Replacements in an antibody Fv modelled against a SnoaL-like domain-containing protein

The antibody Fv covered a surface of its target, a SnoaL-like domain-containing protein, formed by two helical stretches, a neighbouring loop and the C-terminal tail. All structures and binding outcomes described here were computed, not measured.

Target sequence: MTMTGLDAWYGYMKSHDLGALRELLHPDAVFESPVVHTPQRGRDITFKYLASAEKVLGGPGFKYVGEWRNATGAVLEFENEIDGIKLNGVDIITFDDSGLITHFKVMVRPLKAINLLHRLMGEQLAAMSKPS

Starting design: VH: QVQLVQSGAEVKKPGSSVKVSCKASGGDFGNSFIHWVRQAPGQGLEWMGIILVAYGATYYNQRFKGRVTITADESTSTAYMELSSLRSEDTAVYYCARADLASPHPNVLDVWGQGTLVTVSS VL: DIVMTQTPLSLSVTPGQPASISCRSSQSLVDSNGKIWLHWYLQKPGQSPQLLIYEGSNRFSGVPDRFSGSGSGTDFTLKISRVEAEDVGVYYCMQSLTKPNTFGQGTKLEIK

Predicted starting complex, target first:
Amino acid sequence: MTMTGLDAWYGYMKSHDLGALRELLHPDAVFESPVVHTPQRGRDITFKYLASAEKVLGGPGFKYVGEWRNATGAVLEFENEIDGIKLNGVDIITFDDSGLITHFKVMVRPLKAINLLHRLMGEQLAAMSKPS
Amino acid sequence: QVQLVQSGAEVKKPGSSVKVSCKASGGDFGNSFIHWVRQAPGQGLEWMGIILVAYGATYYNQRFKGRVTITADESTSTAYMELSSLRSEDTAVYYCARADLASPHPNVLDVWGQGTLVTVSS
Amino acid sequence: DIVMTQTPLSLSVTPGQPASISCRSSQSLVDSNGKIWLHWYLQKPGQSPQLLIYEGSNRFSGVPDRFSGSGSGTDFTLKISRVEAEDVGVYYCMQSLTKPNTFGQGTKLEIK
């Protein structure tokens, strides 16, 4: 359910517990990045992207500033500032009936912020070829 | 299903540069790690560097002291390795190899190119 | 850099007999979760390397079950239970725990 899944998502956002993050994801979850057009299909790759995003975006400057929801999902507007670059974006999240995330899409503005995220996410994802 | 096809053999003079291409077919090229590994005649394998294609993130073996540049072009599904300031010791077969970020085992090289012989002689 | 040392550097084996190749690393290749960052490759004469064993003991798709990998920490072994003519080539261990990735020197397997 949207309420149950969204409450769990906000719980993860407060705890920063990557074990909790993995448990929120449907086995067939799909992630759509603001910087790479190809959807990332499956829980493992979705987890890799969201865990990397936690390291890049999860600092004290991150805050949600808007929320729109319906029966199956939510749009969560966020703001942040990283390396002096202000960014504004949305998490578009779809849940199944049990509250697991089936789709997670991120959009970001402005262009400078997209370029910053492209570089920083690339660095985090590249570390996946070794333990960090 | 995934295949890597490399450019042909090259003969180069010392001090020049070589750029070897590695064209991928099948799979998701953007989610590929492309590694470059070389093998001098009669010798073992030497790891040169890596790129995560969609992000352009690279790491180079420092023993090459900045002579290696690895790039990728998603529009042609082709990765490149350029080695500059060539020496006779750089004579080797150069391989590209792939690991898949989406795999549970993104640290293994499951597909290899056929190799490109680069000969450096005066 | 992590140094990988293979022994022996050369093997000559009668067909049907077992073979064993050792790989030793200068530091542990096992992470805090127990994952093993050691892999084995075979380079047959005139060919590119091919993956045999990944993460210590897992056979890659299509690899015959006469190949097995074992070991932990800094000491790893590749075994071939019964050597066949098609097994001729050079075997390499590789670590992927740290960058640069590094290979052992190779072990050449020949048939007597």

Binder residues are marked HC (heavy chain) or LC (light chain) and numbered sequentially along each chain; unmarked residues belong to the target. At the start, HC residues lay across the helices and the loop, while LC residues met the target at S129, K130 and P131. The starting design served as the first lead.

Step 1. HC Y55→F, in CDR-H2, made predicted binding much stronger and gave a new lead. The tyrosine had sat among V35, V36, Y49, H118, M121, G122 and L125, with a hydrogen bond to Y49. Phenylalanine kept nearly all of that packing, and Y49 bonded to HC N31 instead. This largely nonpolar pocket probably suited a ring with no hydroxyl to bury.

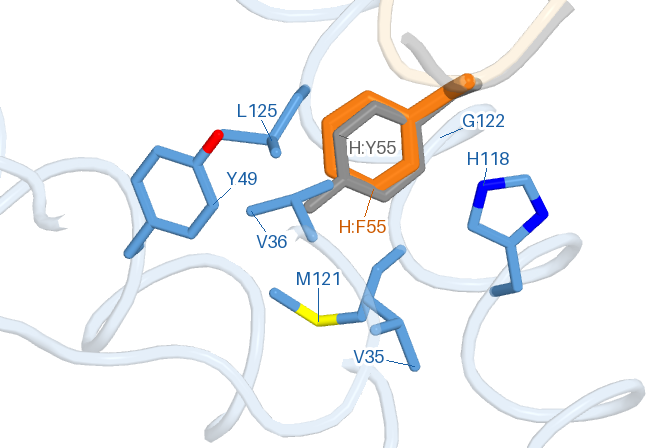
HC Y55→F, with the old side chain in gray, the new one in orange, and target residues including V36, Y49, H118 and L125 in blue. Here and below, any dashes link polar atoms that lie close in one sampled model; the text goes by what most predictions agree on, which may be fewer bonds.

Step 2. LC L97→W, in CDR-L3, was predicted to be neutral and was not kept. Both side chains rested against P131, and the larger ring found no further partner.

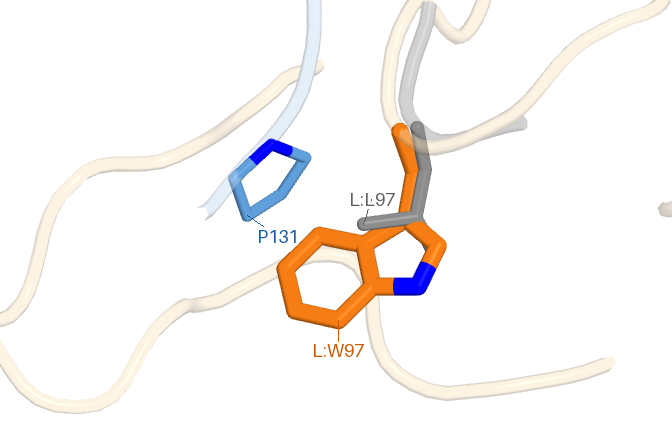
LC L97→W with target residue P131.

Step 3. The framework replacement LC W37→F left predicted binding about the same, and the current lead stood. Tryptophan had spanned S129, K130 and P131, whereas phenylalanine reached only K130, and LC L97 also came away from P131. The contacts did not explain why these losses cost so little.

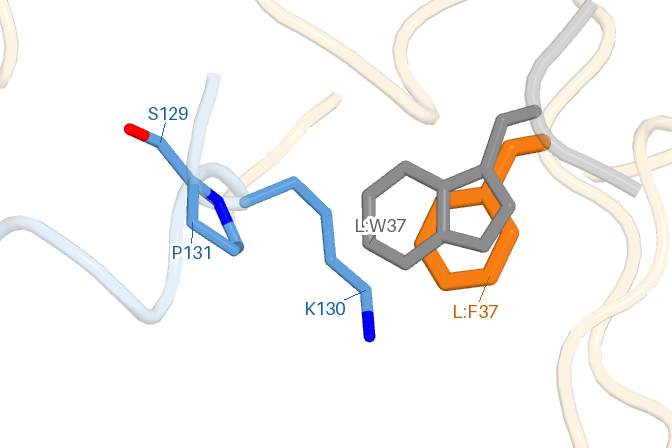
LC W37→F with target residues S129, K130 and P131.

Step 4. HC L52→Y/LC S96→L, in CDR-H2 and CDR-L3, came out far behind in the prediction and was dropped. HC L52 had lain against L125 and A126, while LC S96 had only grazed S129 and P131. The variant could not be placed reliably on the target, so its contacts were unknown. Crowding by either larger side chain was plausible, but their effects could not be separated.

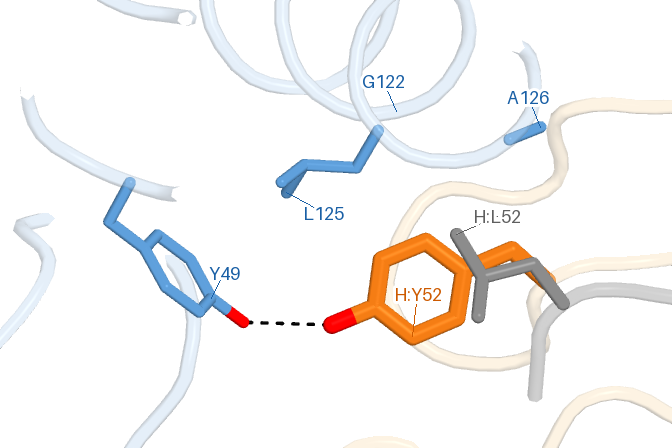
HC L52→Y with target residues Y49, G122, L125 and A126.

Step 5. With LC S96→A/LC L97→W, both in CDR-L3, the modelled interaction got stronger, and the pair was carried forward. LC A96 remained at the margin, brushing K130 as well as S129 and P131, and LC W97 took over the leucine's contact with P131. Since the tryptophan alone had been neutral in step 2, the gain probably came from the alanine or from the combination. The contacts offered no clear mechanism.

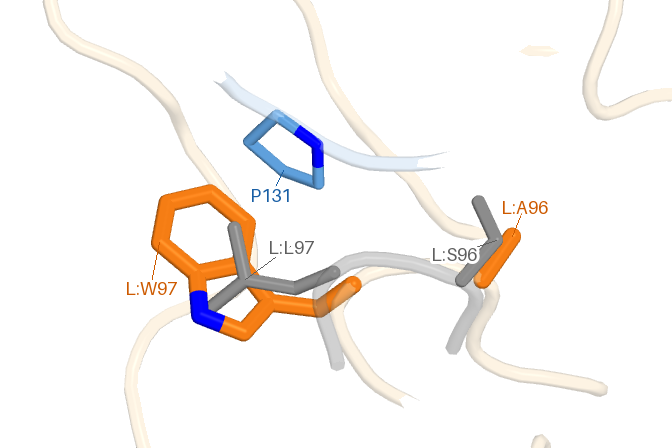
LC S96→A/LC L97→W with target residue P131.

Step 6. HC A54→S, in CDR-H2, came out level with the current lead in the prediction and was not adopted. Serine, like alanine, touched V36 and made a backbone hydrogen bond to H118. That bond needed no particular side chain, and the added hydroxyl gained no partner on the target.

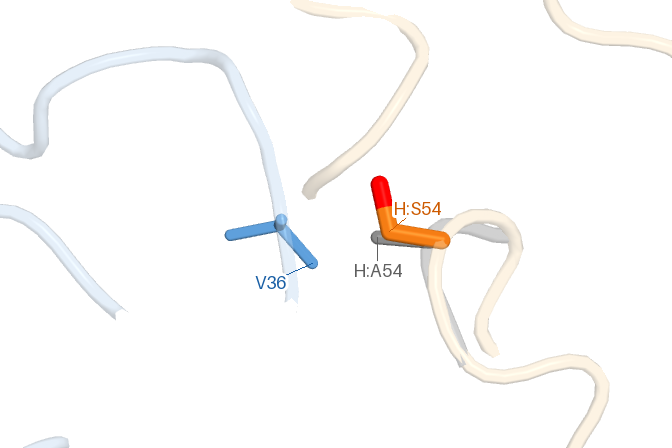
HC A54→S with target residue V36.

Step 7. The predicted effect of HC L101→I, in CDR-H3, was strongly negative, so leucine stayed. It had bridged the two helices, touching I45 on one and L125 and M128 on the other. Isoleucine kept only I45 and the backbone hydrogen bond to K48, and the bonds from HC N31 to Y49 and from HC A54 to H118 disappeared. As the two residues are isomers, shape rather than size was the likely cause.

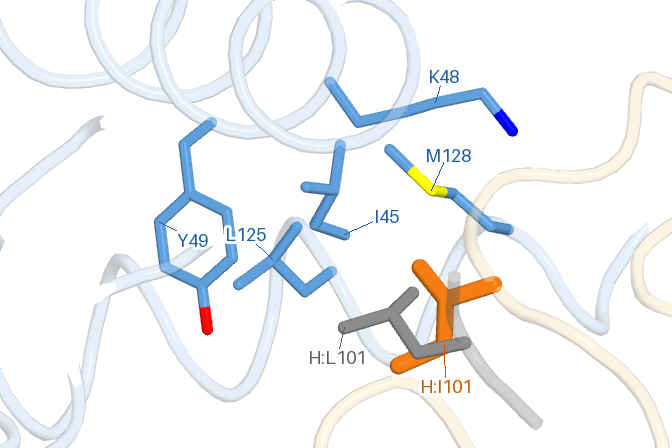
HC L101→I with target residues I45, K48, Y49, L125 and M128.

Step 8. HC L101→M weakened predicted binding and was set aside. Methionine held I45 and the backbone bond to K48 and reached Y49, but it missed L125 and M128, and HC F33 lost contact with S129. Its flexible, unbranched chain may have fitted more easily than isoleucine, though it did not reproduce the leucine bridge.

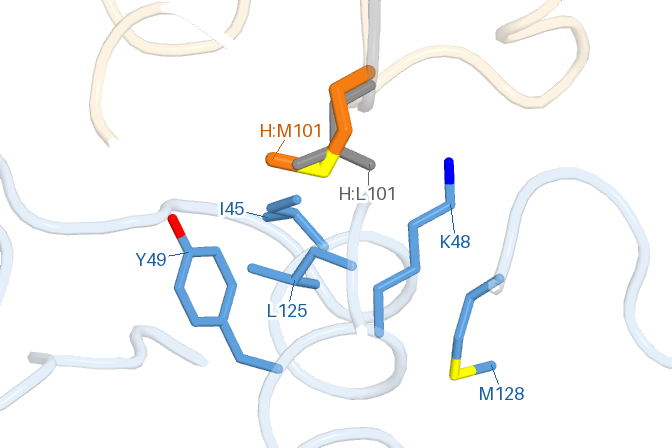
HC L101→M with target residues I45, K48, Y49, L125 and M128.

Step 9. HC A102→V, at the next position in CDR-H3, was predicted to be highly deleterious, and alanine was retained. Valine still lay against I45 and even added a backbone hydrogen bond to K48, so the contacts did not account for the result. One possibility was that the loop accommodated extra bulk poorly here.

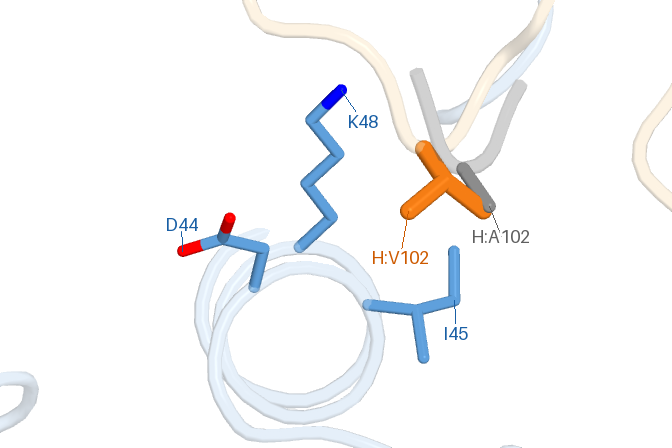
HC A102→V with target residues D44, I45 and K48.

Step 10. With HC L101→V, the modelled interaction got much weaker, leaving the current lead unchanged. Valine kept I45 and the backbone bond to K48 but fell short of L125 and M128. HC N31 exchanged its hydrogen bonds to Q40 and Y49 for contact with I45, HC A102 met D44, and HC L52 lost L125. Every replacement of HC L101 had broken the bridge between the helices, and those branched at the β-carbon fared worst.

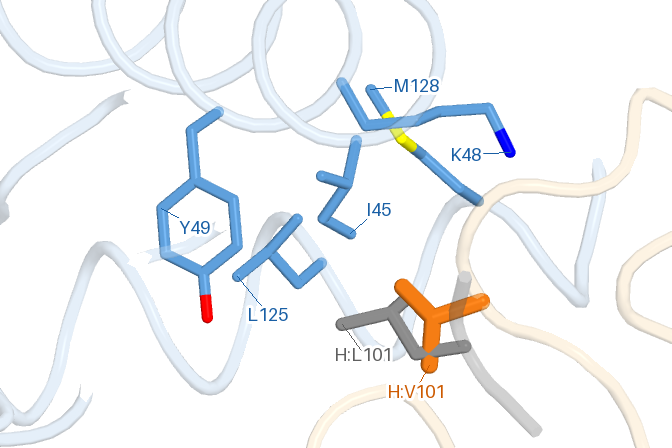
HC L101→V with target residues I45, K48, Y49, L125 and M128.

Step 11. HC A102→M/LC K99→L, in CDR-H3 and CDR-L3, had a large negative predicted effect and was discarded. Methionine extended beyond I45 to D44 and K48, while leucine gave up the lysine's hydrogen bond to S129 and only skimmed E123 and A126. The binder shifted: HC F55 and HC A57 gained backbone bonds to H118, HC F33 traded S129 for L125, and HC N31 lost its bonds to Q40 and Y49. Bulk at HC position 102 would have been consistent with step 9, but either replacement could have been responsible.

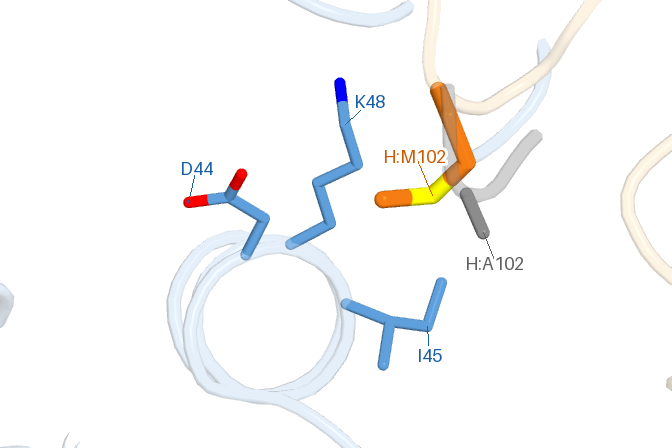
HC A102→M with target residues D44, I45 and K48.

Step 12. HC A57→V, in CDR-H2, came out ahead in the prediction and entered the current lead. Alanine had scarcely reached G122 and A126, whereas valine settled against both. These small residues, one helical turn apart, probably left a shallow hollow that the added methyl groups filled. New contacts at the tail may also have contributed: LC D31 met P131 and hydrogen-bonded to the backbone of S132, and LC N33 bonded to S132 as well.

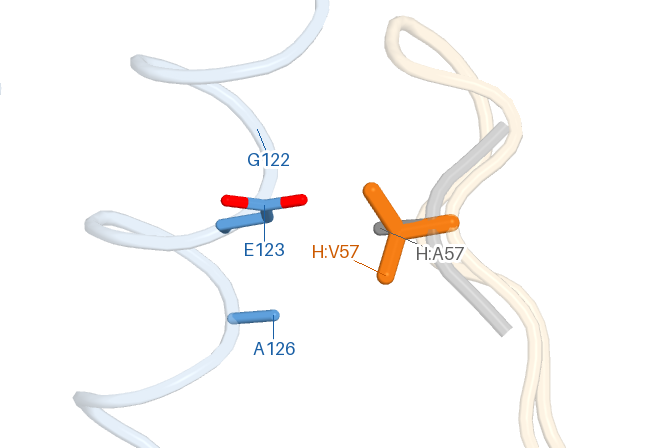
HC A57→V with target residues G122, E123 and A126.

Step 13. LC D31→W, in CDR-L1, was predicted to be deleterious and was not carried forward. Tryptophan covered K130 as well as P131 and bonded to the backbone of P131 instead of S132. LC W97 gained a backbone bond to K130, but LC N33 lost S132, HC F33 lost S129 and HC L101 lost M128. The large ring appeared to gain local contact at the expense of the surrounding interface.

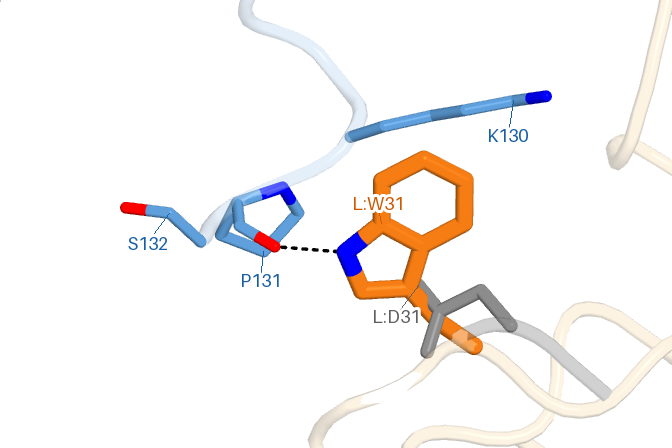
LC D31→W with target residues K130, P131 and S132.

Step 14. After HC F55→V, in CDR-H2, predicted binding was far weaker, and phenylalanine remained. In the current lead, the ring contacted V35, V36, Y49, H118, M121, G122 and L125. Valine was left with G122 and a backbone hydrogen bond to H118. HC A54 lost its own bond to H118 and HC L101 lost L125, although HC N31 gained I45. The short side chain most likely left the pocket largely empty.

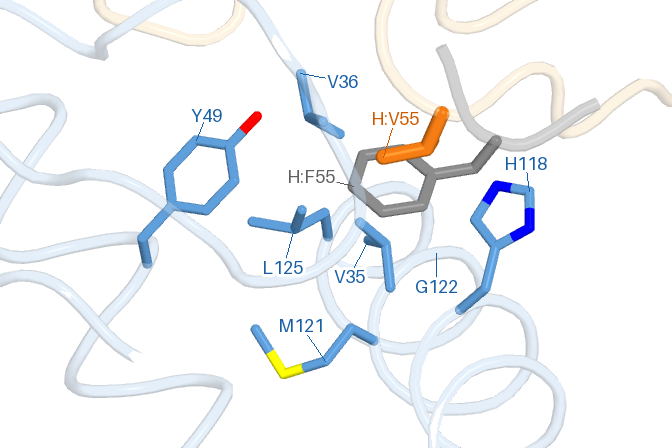
HC F55→V with target residues V35, V36, Y49, H118, M121, G122 and L125.

Step 15. HC N107→H, in CDR-H3, had no appreciable predicted effect, so the current lead was kept. Histidine turned a glancing contact with S129 into closer packing, while LC D31 lost its hydrogen bond to the S132 backbone. The two changes may have offset each other.

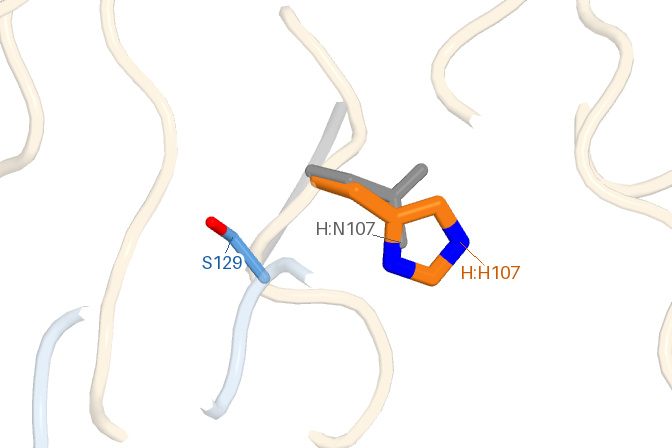
HC N107→H with target residue S129.

Step 16. LC A96→Q, in CDR-L3, came out behind in the prediction, and alanine stayed. Alanine had lightly touched S129, and glutamine made similarly faint contact with S129 and K130. These contacts explained little, although a longer polar side chain with no hydrogen bond to the target may have been hard to accommodate.

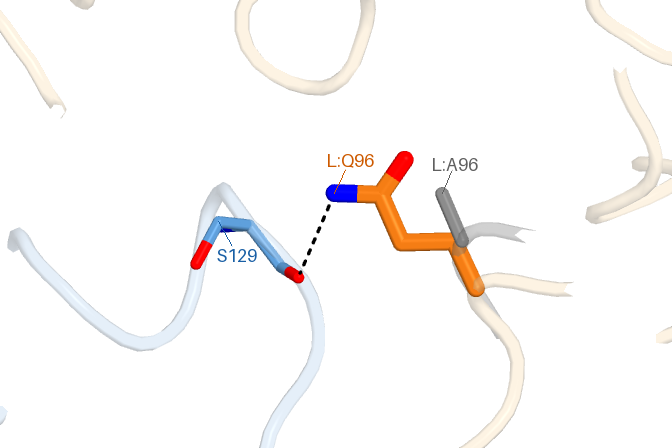
LC A96→Q with target residue S129.

The best design overall was the lead from step 12, carrying HC Y55→F/HC A57→V/LC S96→A/LC L97→W. Its predicted binding was much stronger than that of the start, and its interface was modelled with confidence.

Final design: VH: QVQLVQSGAEVKKPGSSVKVSCKASGGDFGNSFIHWVRQAPGQGLEWMGIILVAFGVTYYNQRFKGRVTITADESTSTAYMELSSLRSEDTAVYYCARADLASPHPNVLDVWGQGTLVTVSS VL: DIVMTQTPLSLSVTPGQPASISCRSSQSLVDSNGKIWLHWYLQKPGQSPQLLIYEGSNRFSGVPDRFSGSGSGTDFTLKISRVEAEDVGVYYCMQAWTKPNTFGQGTKLEIK

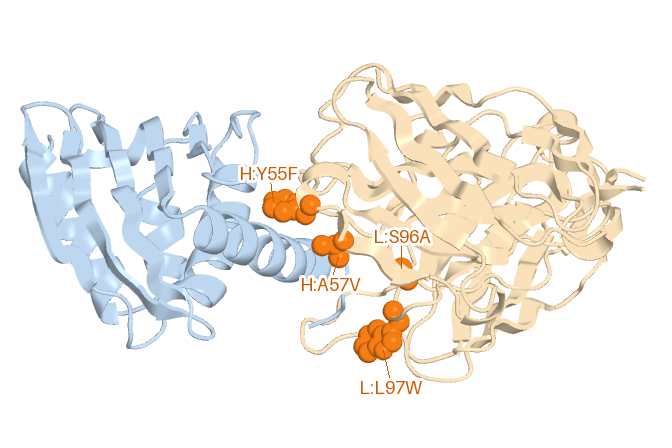
The whole final complex, with the target in pale blue, the binder in pale orange and the side chains that differ from the start as orange spheres.

Against this target, the predictions favored a closely fitted nonpolar core. Its main supports were phenylalanine at HC 55, in the pocket lined by V36, Y49, M121 and L125, and leucine at HC 101, linking I45 to L125 and M128. Valine at HC 57 covered G122 and A126, on the same helix as the contacts of HC L52 and HC F33. Polar residues completed the rim: HC N31 bonded to Q40 and Y49, the CDR-H3 backbone to K48, and LC D31, LC S32 and LC N33 to S132, although of these rim side chains only LC D31 was varied.

The predictions also favored keeping alanine at HC 102 and LC 96, and were indifferent to the single replacements tried at HC 54, HC 107, LC 37 and LC 97. They disfavored a ring hydroxyl or a short side chain at HC 55, methionine and especially β-branched residues at HC 101, and a bulky ring at LC 31.